Designing a minibinder against the Ribonuclease D exonuclease domain

The starting design is a helical minibinder of 94 residues that rests its second and third helices on the target, the 3'-5' exonuclease domain of Ribonuclease D from Psychromonas ingrahamii.

Target sequence: EIITTTAQLHDFIATLDGSPISLDTEFVRTRTYAANLGLLQISQNTQITLIDPIAVGDLSSFWQAIDNKNIILHASSEDLEIIRDHKGDLNFTLFDTQIACSFLNMGASLGYAKMVETLEAVIVDKGESRTDWCARPLSEKQINYAGVDVLYLQPCLEKLQQQLE

Starting design: SSEAERKRYEELVSILEKIIKNLKKVIEEGDEEAKKKVRELLKELRRIILKSDSPDQLKDAQKAQEILNNFEKGNYEKAKEVAQELKKIFEEEL

The two are predicted to dock like this:
Amino acid sequence: EIITTTAQLHDFIATLDGSPISLDTEFVRTRTYAANLGLLQISQNTQITLIDPIAVGDLSSFWQAIDNKNIILHASSEDLEIIRDHKGDLNFTLFDTQIACSFLNMGASLGYAKMVETLEAVIVDKGESRTDWCARPLSEKQINYAGVDVLYLQPCLEKLQQQLE
Amino acid sequence: SSEAERKRYEELVSILEKIIKNLKKVIEEGDEEAKKKVRELLKELRRIILKSDSPDQLKDAQKAQEILNNFEKGNYEKAKEVAQELKKIFEEEL
């Protein structure tokens, strides 16, 4: 469920197929411009995986595994900065659900929780967004929050694509 | 509260029973009204799960989404199987 070792990371990568991958990051910014990555969240085929980048250390195999994949993010600009800093490139296809929402006149900067409420009729908790994502252990609330932040990206994308067509 | 939690699990089990019943109608008869009912019940199921403070909230939400995803792909037998698994998990909390 939470990947903390290189062996666990490699086993997880072996489960990935060619279907879209939902992605989110949690980080802490210090007084520098660089963000300290605290958690990486992935969803594919309703399966949620969290990667502890601090415990694993070397994520290069994961970054290579998402090359040329279709990646779903919401409000992706900060996530893309972090991915570029750690991966070195953005060699994948991106679909940003916030941008899709703006094209459909649902709001220029619609938040994830509001998008999910509108498209999926569920209310998601906003309460953990400003916690220390680099502190260990992660709390149950942090784990639930982080997983929920990727769970609904693909079903929302599917509905947004239908409306854009 | 323990009483509020018990009532929540009873409601979740009841919704899953209705989902399973309607999925049987979809499988056996291609019943379009049953399909609409499954969608509405899955929306309600997901709403109740996400209101919970349970440490299992994410696992439960993930399983509910698995039911919906299989249902929308036409994999009705798999959707029913996952619904039965989730119902059993909730029954163990009673």

On binder helix 2, K43 lies against target A121, R46 forms a salt bridge with target E120 and a hydrogen bond to its backbone, and L50 touches target V122 and Y152. P55, in the next loop, meets target E140. On helix 3, L58 nestles among target I48, N144, G147 and V148, Q62 hydrogen-bonds to target Q47, Q65 covers target L151 and Y152, and N69 leans on target T46.

All structures and outcomes here come from prediction, and none from measurement. Mutations always refer to the binder.

1. Problem: What does E66Q+N69T, both on helix 3, do to the starting design? Solution: The predicted effect is neutral, and the starting design stays. E66 only grazes target T46 and Q47, whereas Q66 rests on T46 and hydrogen-bonds to its backbone. However, the shorter T69 nearly loses target T46, and binder Q62 loses its contacts with target T46 and Q47. The gains and losses may cancel.

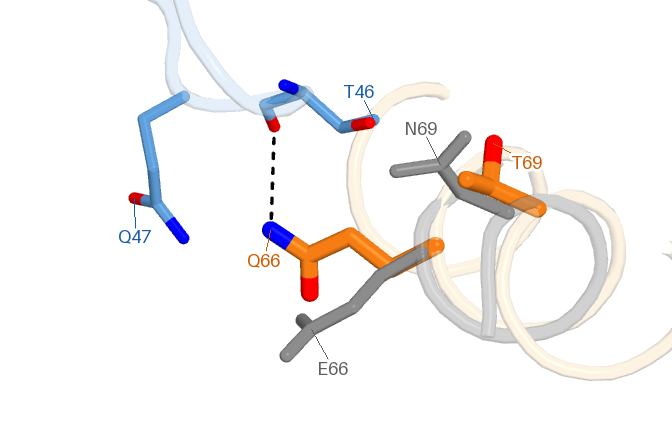
E66Q+N69T beside target T46 and Q47, with old side chains in gray, new ones in orange and target residues in blue. In every panel, a dashed line is a polar contact in that particular model; the description keeps to bonds found in a majority of the models.

2. Problem: How does K80R, on helix 4, fare? Solution: It is predicted to bind about as well as the start and is not kept. The positive charge is conserved, and neither side chain makes a lasting contact with the target. Binder L58 loses touch with target I48, at no evident cost.

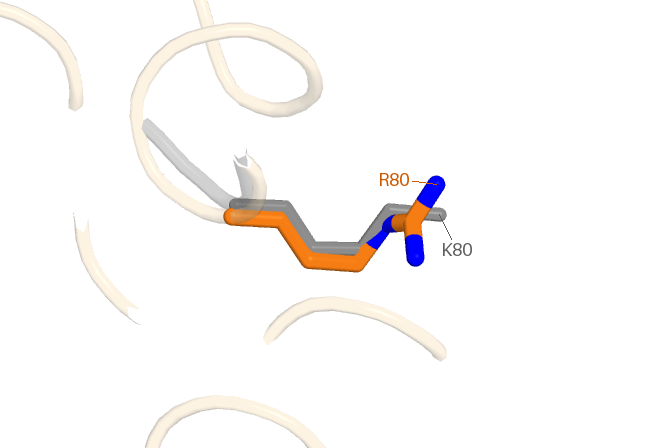
K80R, with no target residue close enough to draw.

3. Problem: What follows from R47N, on helix 2? Solution: The design is predicted to bind better and becomes the best design so far. The long arginine only brushes target A121, while asparagine hydrogen-bonds to the backbone of both A121 and I123 in that target loop. Loops often leave backbone groups available, and a short amide that can both donate and accept hydrogen bonds seems to fit these well.

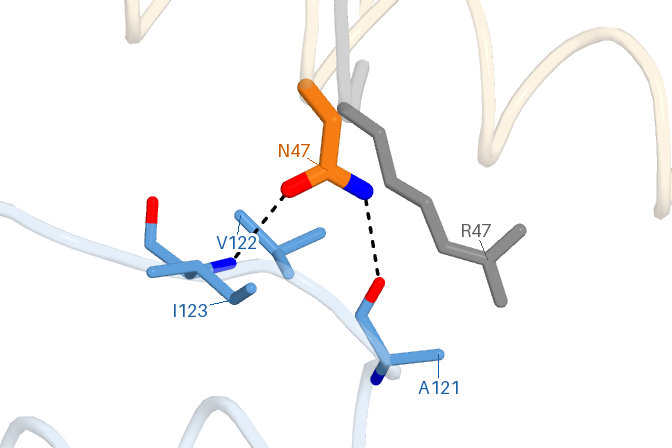
R47N beside target A121, V122 and I123.

4. Problem: Does P55Q, in the loop before helix 3, change anything? Solution: The mutation is computed to be neutral, so proline stays. Glutamine lies against target E140 just as proline does. Binder Q65 gains contact with target T46, but the backbones of binder S54 and L58 lose hydrogen bonds to target N144, perhaps because the loop shifts without its rigid proline.

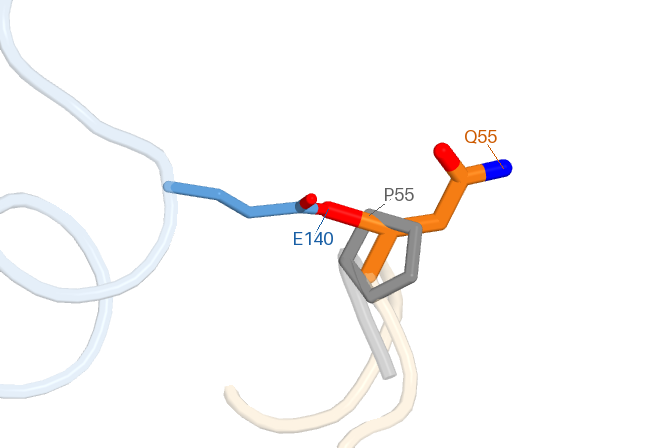
P55Q beside target E140.

5. Problem: A61I puts a larger side chain on helix 3. What is the result? Solution: Predicted binding is essentially unchanged, and the mutation is dropped. Alanine scarcely reaches target L151 and Y152, while isoleucine makes a hydrophobic contact with L151. Among other shifts, binder Q65 gains a hydrogen bond to target Y152, but binder L50 leaves that tyrosine, and binder L58 loses target I48 and its backbone bond to target N144. The added bulk appears to trade one set of contacts for another.

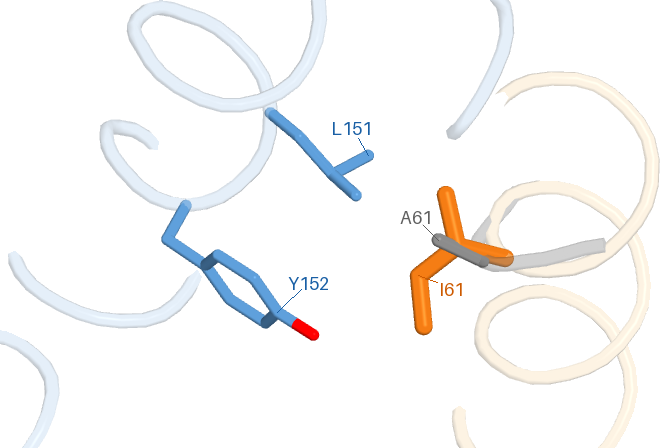
A61I beside target L151 and Y152.

6. Problem: How does Q65H, on helix 3, compare with the best design so far? Solution: It is predicted to bind far worse and is discarded. Glutamine lies across target L151 and Y152. Histidine keeps L151 but exchanges Y152 for target T46 and P155. Farther away, binder S54, P55 and L58 lose contacts with target N144, E140 and I48, respectively. The stiff ring may fit less well than the flexible amide and disturb the seating of the helix.

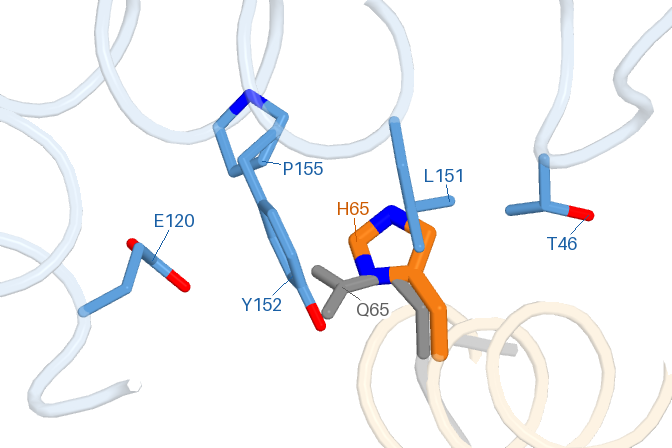
Q65H beside target T46, E120, L151, Y152 and P155.

7. Problem: What is the effect of K43I+E93K, on helices 2 and 4? Solution: The predicted effect is positive, and both mutations join R47N in the best design so far. Like lysine, I43 rests on target A121, and a nonpolar side chain plausibly suits the alanine's methyl group better. Position 93 has no steady contact before or after. The gain comes even though binder R46 loses its hydrogen bond to the backbone of target E120. Since the mutations arrive together, neither can take the credit alone.

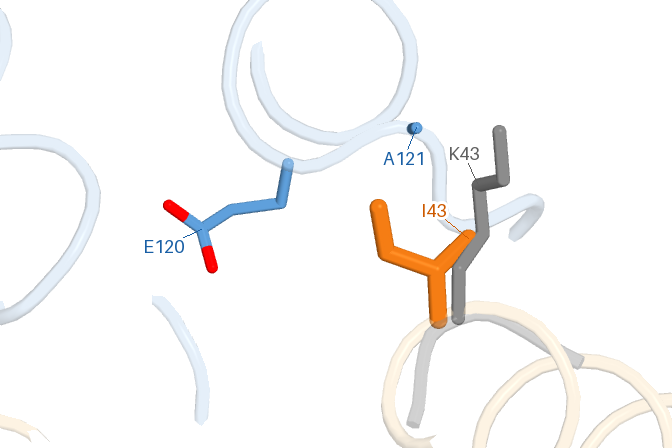
K43I beside target E120 and A121.

8. Problem: S1P+V26I+V38T alters the N-terminus and helices 1 and 2. How does it fare? Solution: The combination is computed to be unfavorable and is not kept. None of these residues, old or new, holds a contact with the target. Even so, binder L58 loses target V148, and binder Q62 exchanges hydrogen bonds with target Q47 and I48 for one to the backbone of target T46. Binder R46 regains its bond to the target E120 backbone. The effect is presumably indirect, and the contacts do not show which mutation causes it.

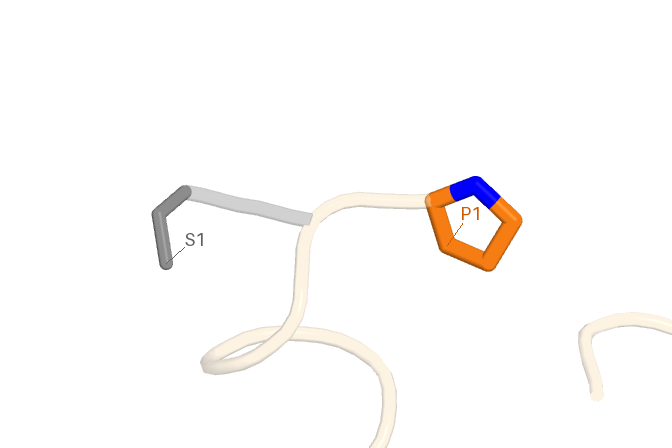
S1P, with the old binder laid onto the new pose and no target residue close enough to draw.

9. Problem: What happens with N47R+E66Q+K80Y, spread over helices 2, 3 and 4? Solution: The predicted effect is strongly negative, so the best design so far stands. R47 touches target V122 and bonds to the backbone of target A121, but no longer to I123. Binder I43, Q57 and Q62 also lose contacts with target A121, N144 and Q47, respectively. Position 66 still only skims the target, and position 80 makes no stable contact. A poorer fit of arginine at the target loop is plausible, though this trial cannot separate the mutations.

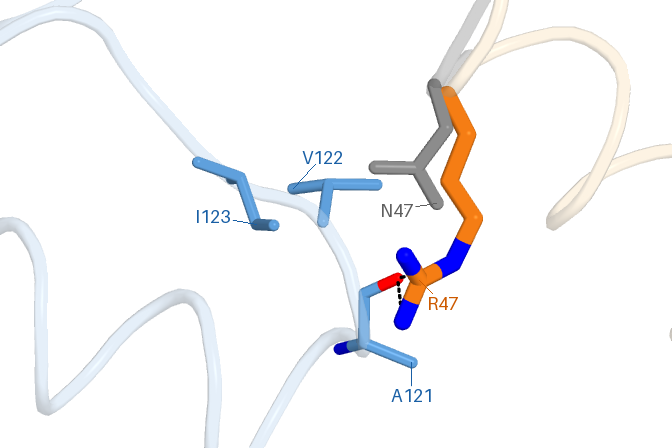
N47R beside target A121, V122 and I123.

10. Problem: And what of N47R+E66Q, with K80 left in place? Solution: This design is predicted to bind worse than the best design so far and is set aside. Again R47 lacks the bond to target I123, and binder I43 leaves target A121. Q66 now touches target T46 and hydrogen-bonds to target Q47, while binder Q62 loses its own bond to that glutamine. The drop is smaller than in trial 9, which suggests that K80Y adds a penalty there, although it has no contact to explain one.

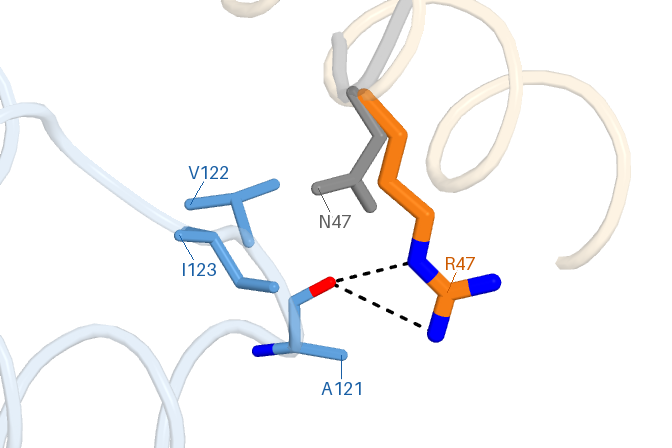
N47R in this variant, with target A121, V122 and I123.

11. Problem: How does the design respond to V26I+N69T, on helices 1 and 3? Solution: The pair is computed to be neutral and is not carried forward. Threonine, small and polar like asparagine, keeps the contact with target T46. Position 26 remains outside the interface, and binder L58 picks up target I143. V26I now looks less likely to be the sole cause of the loss in trial 8.

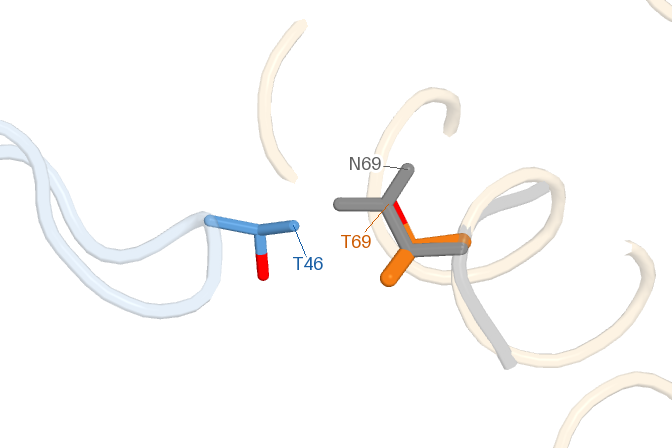
N69T beside target T46.

12. Problem: What does E66Q do alone? Solution: The predicted effect is negligible, and the best design so far is unchanged. Charged or neutral, the side chain only grazes target T46 and Q47. Binder L58 loses target V148, and binder Q62 its bond to target Q47, without a clear penalty. Set beside trial 10, this points to N47R as the damaging mutation there.

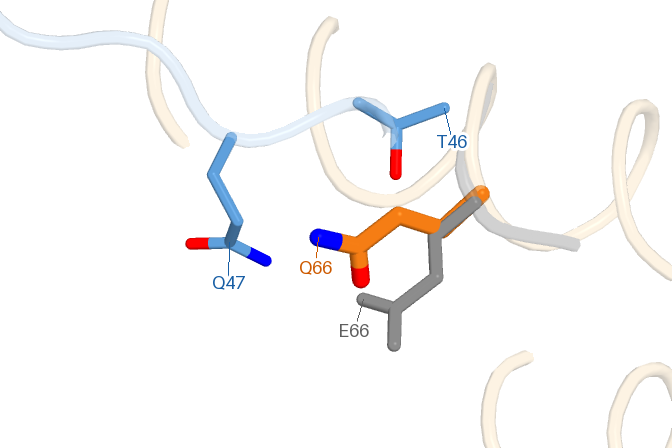
E66Q beside target T46 and Q47.

13. Problem: What comes of S1P+E66Q+K73H, at the N-terminus and on helix 3? Solution: The design is predicted to bind slightly better, and all three mutations are kept. Q66 now settles against target T46, H73 just reaches target E158 where lysine has no steady contact, and P1 stays out of the interface. These small additions may help, but E66Q alone is neutral and the other two are not isolated. Since S1P is tolerated here, V38T becomes the main suspect in trial 8, though an unproven one.

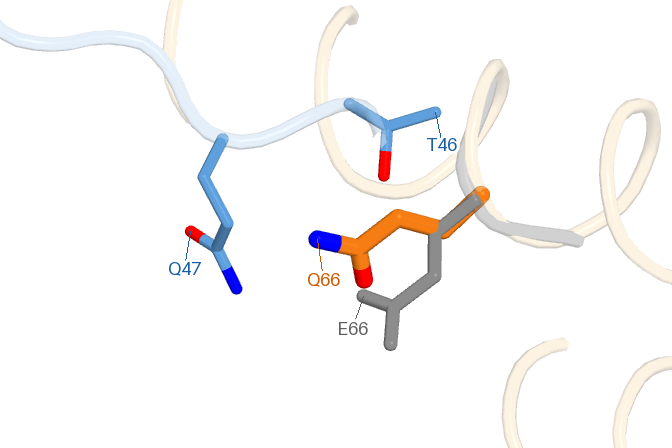
E66Q in this variant, with target T46 and Q47.

14. Problem: K21E+D31S+R46P changes helix 1, the following loop and helix 2. What is the outcome? Solution: The set is computed to be unfavorable and is rejected. Positions 21 and 31 have no lasting target contact in either form. P46 still touches target V122 but cannot form arginine's salt bridge with target E120, and proline tends to distort a helix. Binder I43 loses target A121, binder Q57 and L58 lose contacts with target N144, and binder E72 comes near the like charge of target E158. R46P is the likeliest cause, but it is not tested alone.

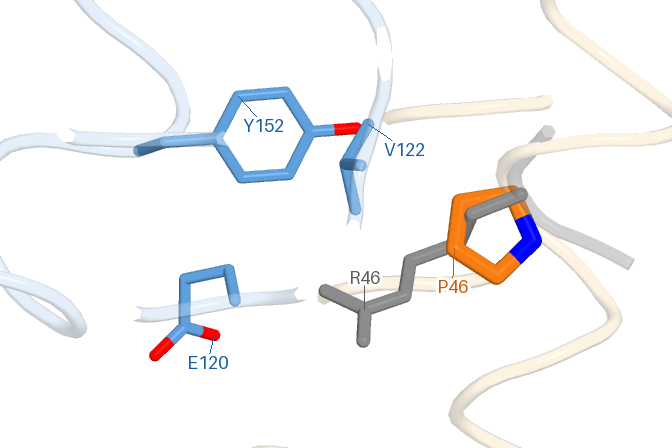
R46P beside target E120, V122 and Y152.

The best design overall comes from trial 13 and carries S1P+K43I+R47N+E66Q+K73H+E93K. It is predicted to bind far better than the start, with a confidently modelled interface.

Final design: PSEAERKRYEELVSILEKIIKNLKKVIEEGDEEAKKKVRELLIELRNIILKSDSPDQLKDAQKAQQILNNFEHGNYEKAKEVAQELKKIFEEKL

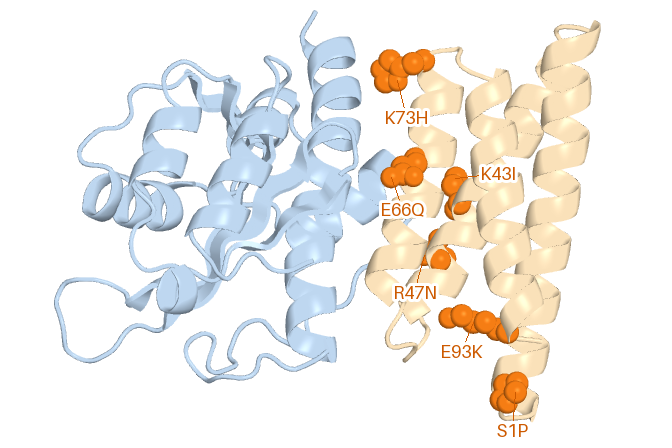
The whole final complex, with the target in pale blue, the binder in pale orange and side chains that differ from the start as orange spheres.

The predictions favor a binder that holds this target with two helices. On helix 2, the best-supported choice is asparagine at 47, a short amide that bonds to the backbone of target A121 and I123. Around it, the favored design has a positive arginine at 46 for target E120, a leucine at 50 on target Y152, and a nonpolar isoleucine at 43 on target A121, the last introduced only together with E93K.

On helix 3, the predictions favor keeping the flexible Q65 across target L151 and Y152. Binder L58 supplies a hydrophobic side chain against target N144, G147 and V148. Neutral polar residues complete the face: Q57 on target N144, Q62 bonding to target Q47 and I48, and Q66 and N69 on target T46, with threonine tolerated at 69. Extra bulk at 61 brings no predicted gain. The predictions argue against histidine at 65 and arginine at 47 and, less certainly, against proline at 46, threonine at 38 and tyrosine at 80.